Substitutions in a minibinder against a Pseudomonadota response regulatory domain

The target is a response regulatory domain-containing protein from Pseudomonadota.

Target sequence: MMSPKKKILVIDDDEAVFGFLHIKIGYLYELVTTTEPELALDLAVSEAPDLVLCDIDMPGKSGGDLAVEFLECEALRHIPFAYLTSFVSPQEVRDLRGNVGGRRGLAKTTQAPEMIQIIEQLLH

Starting binder, a 63-residue minibinder: SEKEEIRELIPILFDILDKVAEEYFREKRKKSKSPKAKRKIAILKALIPIVVALLFYLKRKLQ

Predicted structure:
Amino acid sequence: MMSPKKKILVIDDDEAVFGFLHIKIGYLYELVTTTEPELALDLAVSEAPDLVLCDIDMPGKSGGDLAVEFLECEALRHIPFAYLTSFVSPQEVRDLRGNVGGRRGLAKTTQAPEMIQIIEQLLH
Amino acid sequence: SEKEEIRELIPILFDILDKVAEEYFREKRKKSKSPKAKRKIAILKALIPIVVALLFYLKRKLQ
């Protein structure tokens, strides 16, 4: 009997990201997605995700702004928060030892096995 | 068999998806975009869901 899937909240203004994430990792994780960063905190409260993956460069409210908001929210600060970024390749993230913009990061184009490995590290 | 052929195609399509996505994001990161670059971005963006749909279809055939 399989354990219930861990739930990942994905915040990215480019909806193209959601389809390729679903095919790559949706069989292991439940993905809750939004293109609207303004809705992120409400979704996190209602969905109670186990991990947040957030794009850095979004119009209006950046990933960095959201990271601060999650830390400042008592109900949400316990949830791991990492960047999902197109600014760097998977190799560049490895060169930065997983640190992107002062937080753990994951390149959007990371191949599924490595993506799963990084997500599992974040969930522990 | 048909299932064996499908199993051989899935890694190829994932490789294509990764390459299309990488090129899409590379083009989007550019600060200034020519009309030619904008067309390339649009084509790449349209290809992503097509490859995703094919992968979902093939994975269902293996079930």

Every structure and outcome here comes from computational prediction, and none has been measured at the bench.

Round 1 tries A21N, and predicted binding is weaker. The binder's Ala21, in helix 1, only grazes target Thr109, and with asparagine there the complex cannot be placed with confidence. That leaves no new contacts to read, though a polar amide may be costly to bury here without a hydrogen-bonding partner. The starting design remains the running best.

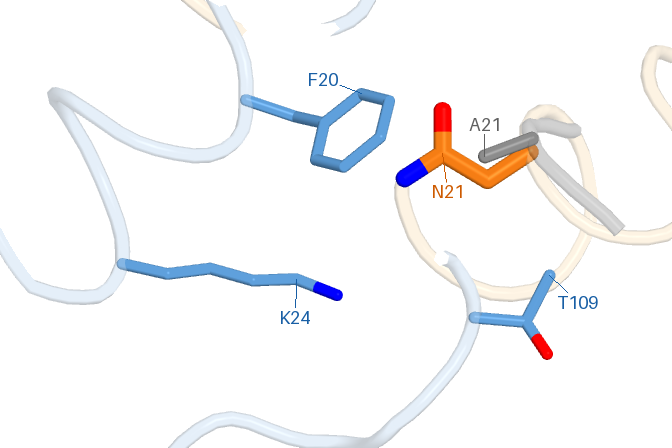
A21N with target Phe20, Lys24 and Thr109, showing the old side chain in gray, the new one in orange and the target's residues in blue. Only one of the repeated predictions is pictured each time, with dashes for its possible hydrogen bonds; some don't hold up in repeat predictions, and the text doesn't count them.

Round 2 tries K33E, which comes out ahead in the prediction. Neither lysine nor glutamate holds a steady contact with the target from this binder loop position. Nearby, binder Lys31 gains a salt bridge to target Asp57, so the charge reversal may act indirectly through the loop. K33E joins the running best.

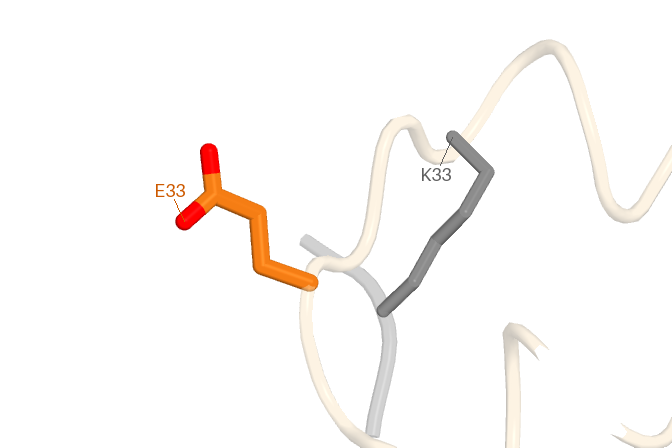
K33E, with no target residue near enough to draw.

With V52T in round 3, the modelled interface deteriorates sharply. Binder Val52, in helix 2, rests against target Gly19 and Ile23, whereas the threonine version yields no reliable binding arrangement. Threonine is nearly the same shape as valine but has a hydroxyl in place of a methyl, which suggests that this patch needs a nonpolar partner. Valine stays.

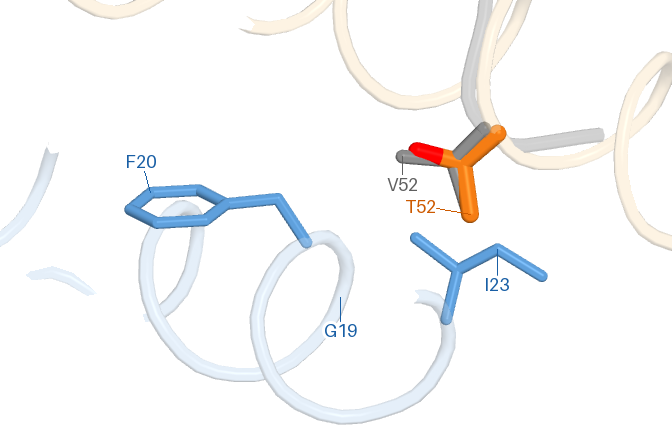
V52T with target Gly19, Phe20 and Ile23.

Round 4 brings A21I, and predicted affinity increases greatly. In the running best, binder Ala21 lies against target Phe20, while isoleucine reaches both Phe20 and Thr109. The larger hydrophobic side chain probably fills space that alanine leaves empty. The gain comes even though binder Phe25 loses touch with target Val17 and the bridge from binder Lys31 to target Asp57 disappears. A21I is carried forward alongside K33E.

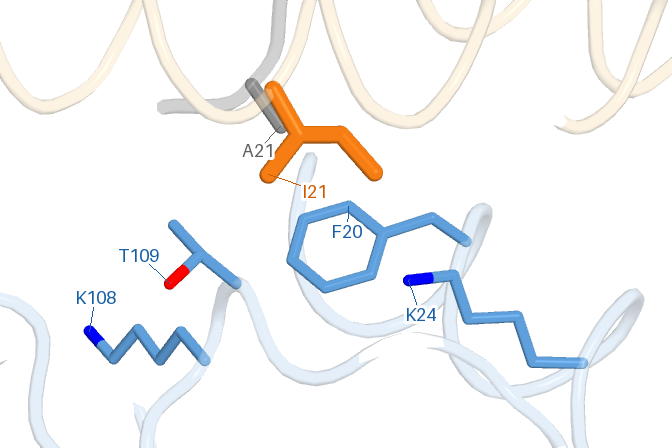
A21I with target Phe20, Lys24, Lys108 and Thr109.

In round 5, R26S leaves predicted binding about the same. Neither arginine nor serine at this helix 1 position engages the target steadily. Binder Lys31 pairs with target Asp57 again, so that bridge alone does not seem to bring an advantage. The running best keeps Arg26.

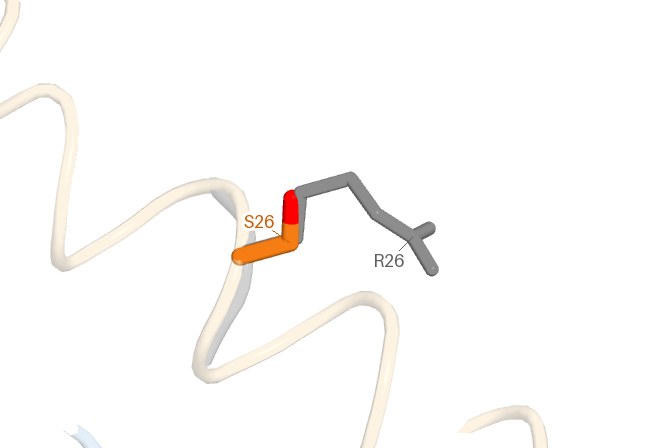
R26S, with no target residue within drawing range.

F56Y, in round 6, is predicted to be harmless but no help. Binder Phe56 in helix 2 leans on target His22 and Ile23. Tyrosine keeps the Ile23 contact and hydrogen-bonds to His22, while binder Val52 loses contact with target Gly19. The new bond may simply offset the lost packing, and the substitution is not kept.

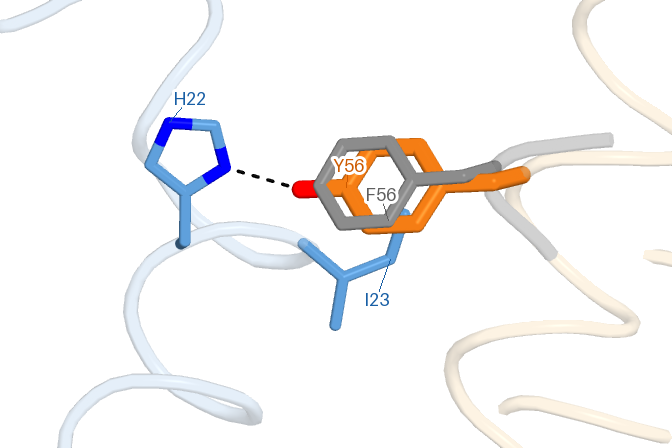
F56Y with target His22 and Ile23.

Round 7 tests L9I, and the modelled interface is essentially unchanged. This position early in the binder's helix 1 makes no lasting target contact with either side chain, so exchanging one hydrophobic isomer for another has little to act on. Leu9 stays.

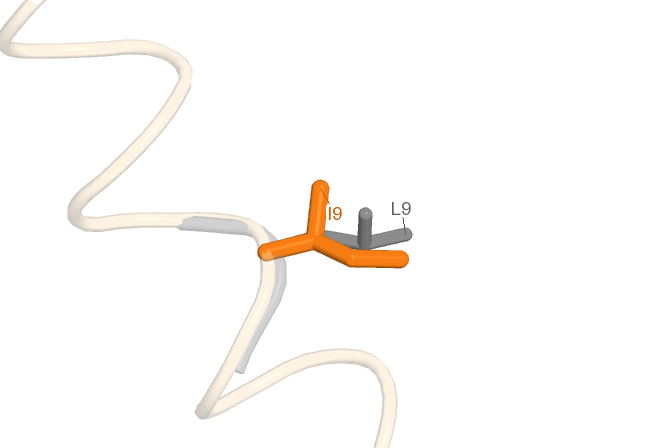
L9I, with no target residue close enough to show.

Round 8 tries I21M, which comes out far behind in the prediction. Methionine still touches target Phe20 but gives up isoleucine's contact with Thr109, and binder Lys45 comes away from target Ala16. Hydrophobicity alone is apparently not enough. Taking alanine, asparagine and methionine together, the likeliest reading is that the site suits a compact, branched, nonpolar side chain that meets Phe20 and Thr109 at once. Ile21 is retained.

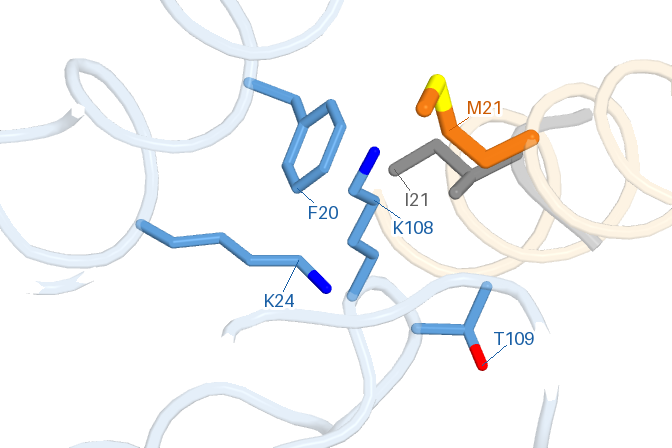
I21M with target Phe20, Lys24, Lys108 and Thr109.

With P49A in round 9, the modelled interface improves. Neither proline nor alanine at this helix 2 position has a steady target contact. The bridge from binder Lys31 to target Asp57 returns, but it also did so in round 5 without benefit, so the contacts do not explain the result well. Proline lacks a backbone NH and disturbs helices, so alanine may steady the helix that carries binder Val52. The running best now holds K33E+A21I+P49A.

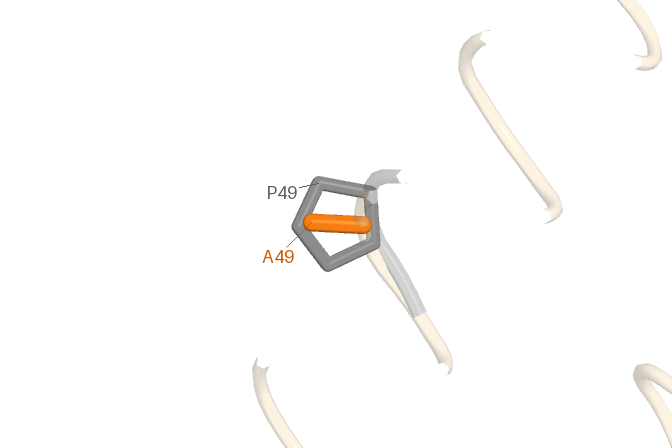
P49A, with no target residue near enough to appear.

Round 10 makes D18E, and predicted affinity decreases steeply. Binder Asp18 in helix 1 forms a salt bridge with target Lys24. Glutamate instead lies against target Gln111 and hydrogen-bonds to it, and binder Ile21 loses its contact with target Thr109. The charge is the same, so the extra methylene is the likely problem, taking the carboxylate to another partner and perhaps disturbing the neighboring packing. Asp18 stays.

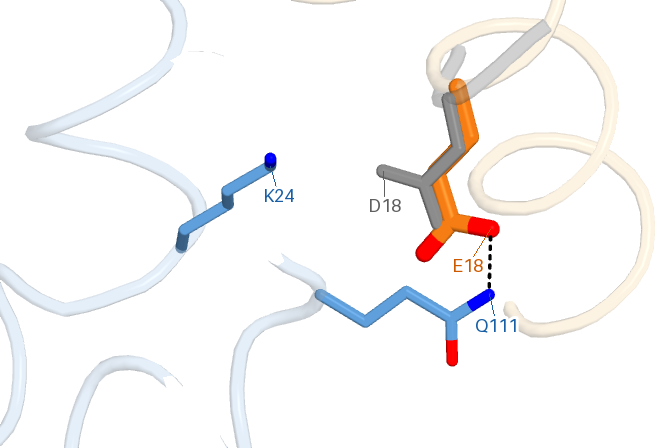
D18E with target Lys24 and Gln111.

R29Y in round 11 finishes level with the running best in the prediction. Binder Arg29, late in helix 1, hydrogen-bonds to the backbone of target Ser86 and rests on Phe87. Tyrosine preserves only the Phe87 contact, suggesting that the hydrogen bond is dispensable or that the aromatic ring makes up for it. Arginine is kept.

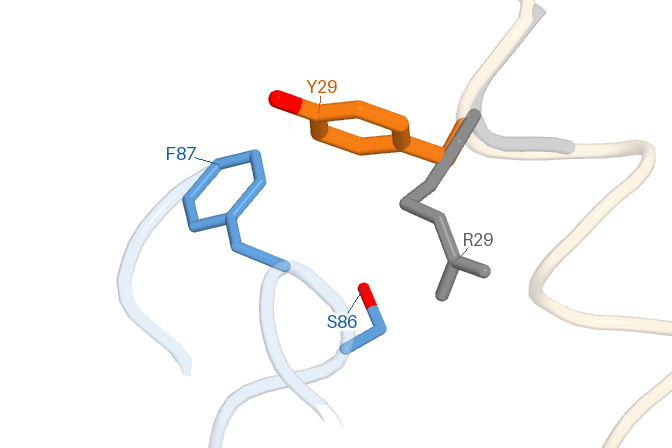
R29Y with target Ser86 and Phe87.

Round 12 tries K59V, with no appreciable change in predicted affinity. Binder Lys59, toward the end of helix 2, just brushes target Ile23, and the shorter valine has no steady contact at all. So marginal a touch probably contributes little. The running best is unchanged.

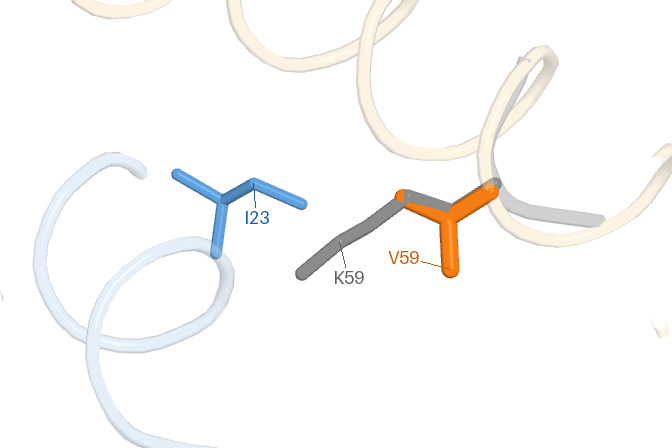
K59V with target Ile23.

In round 13, F25W is predicted to be harmful. Binder Phe25 in helix 1 sits against target Phe20, Ser86 and Lys108. Tryptophan keeps these and also reaches Asp14 and Val17, so no lost contact accounts for the result. The bulkier indole may crowd the site, and touching more of the target need not mean fitting it better. Phe25 stays.

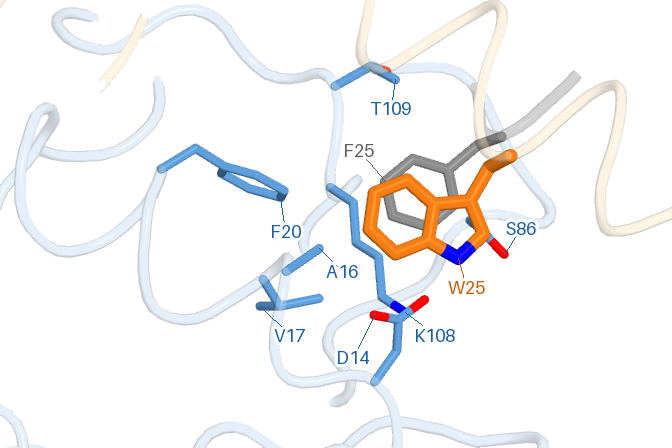
F25W with target Asp14, Ala16, Val17, Phe20, Ser86, Lys108 and Thr109.

Round 14 tests F25Y, and predicted binding holds about steady. Tyrosine meets the same target residues as phenylalanine, namely Phe20, Ser86 and Lys108, and binder Tyr24 picks up a contact with target Ala16. Compared with tryptophan, this suggests that the site accommodates a single aromatic ring, with or without a hydroxyl, better than a fused pair. The substitution is not carried forward.

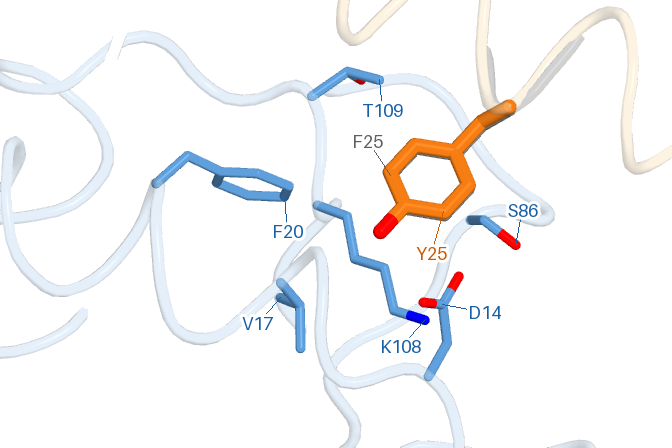
F25Y with target Asp14, Val17, Phe20, Ser86, Lys108 and Thr109.

F56K in round 15 is predicted to be neutral. Where the binder's phenylalanine packs against target His22 and Ile23, lysine only skims them, while binder Lys59 gains a hydrogen bond to the backbone of target Ile23. That bond may compensate, or the ring may contribute little to begin with. Phe56 remains.

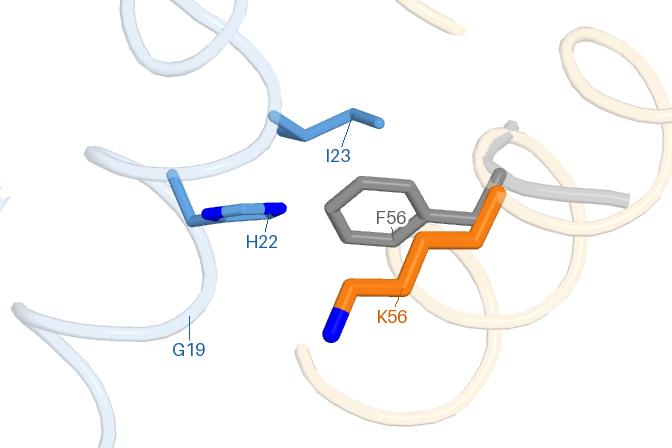
F56K with target Gly19, His22 and Ile23.

Round 16 tries F56I, and the modelled interface neither improves nor deteriorates to speak of. Isoleucine keeps the contact with target His22 and drops the one with Ile23. Since tyrosine, lysine and isoleucine all fare about as well as phenylalanine, this looks like a permissive position at the rim of the interface. The running best stands.

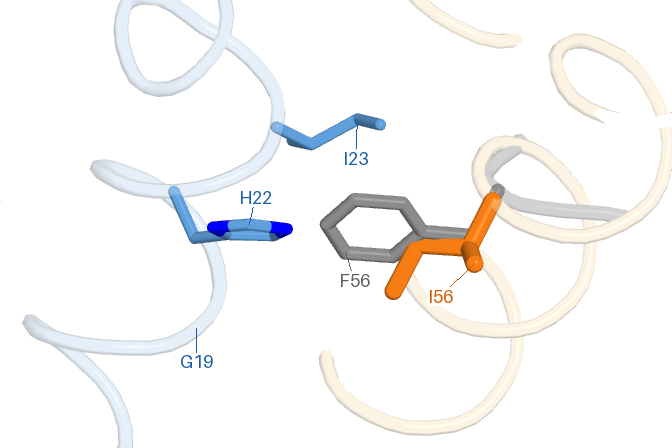
F56I with target Gly19, His22 and Ile23.

The best design overall is the one from round 9, carrying A21I+K33E+P49A. It comes out far ahead of the starting binder in the prediction, and its interface is modelled with confidence.

Final binder: SEKEEIRELIPILFDILDKVIEEYFREKRKKSESPKAKRKIAILKALIAIVVALLFYLKRKLQ

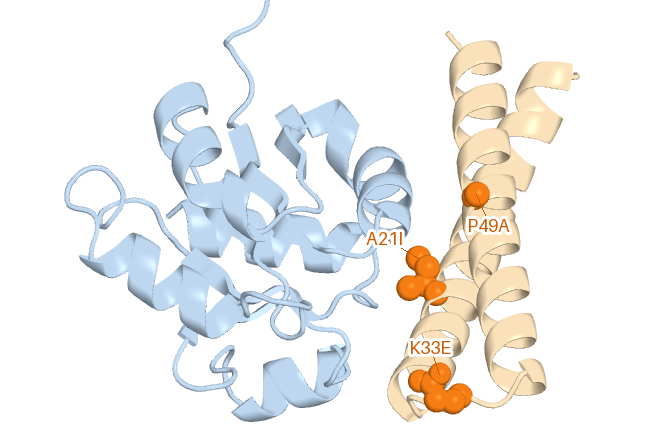
The whole final complex, with the target in pale blue, the binder in pale orange and the side chains that differ from the start as orange spheres.

For this target, the predictions favor well-fitted nonpolar packing on the helix that carries Gly19, Phe20 and Ile23. On the binder, that means isoleucine at position 21, spanning target Phe20 and Thr109, valine at 52, and phenylalanine or tyrosine at 25. Binder Phe14, Leu17 and Leu55 complete this surface, though they are not varied here.

Around that patch, the predictions favor the short aspartate at binder position 18, paired with target Lys24. Binder Tyr24, Lys28 and Lys45 also make polar contacts with target Asp14, and Lys45 with Glu15, but their importance is untested. Away from direct contact, glutamate at binder position 33 and alanine at 49 are predicted to help, while positions 9, 26, 29, 56 and 59 tolerate the substitutions tried.

What the predictions argue against is a polar side chain in the hydrophobic patch (Asn21 or Thr52 on the binder), and a side chain of similar chemistry but the wrong length or shape (Glu18, Met21 or Trp25).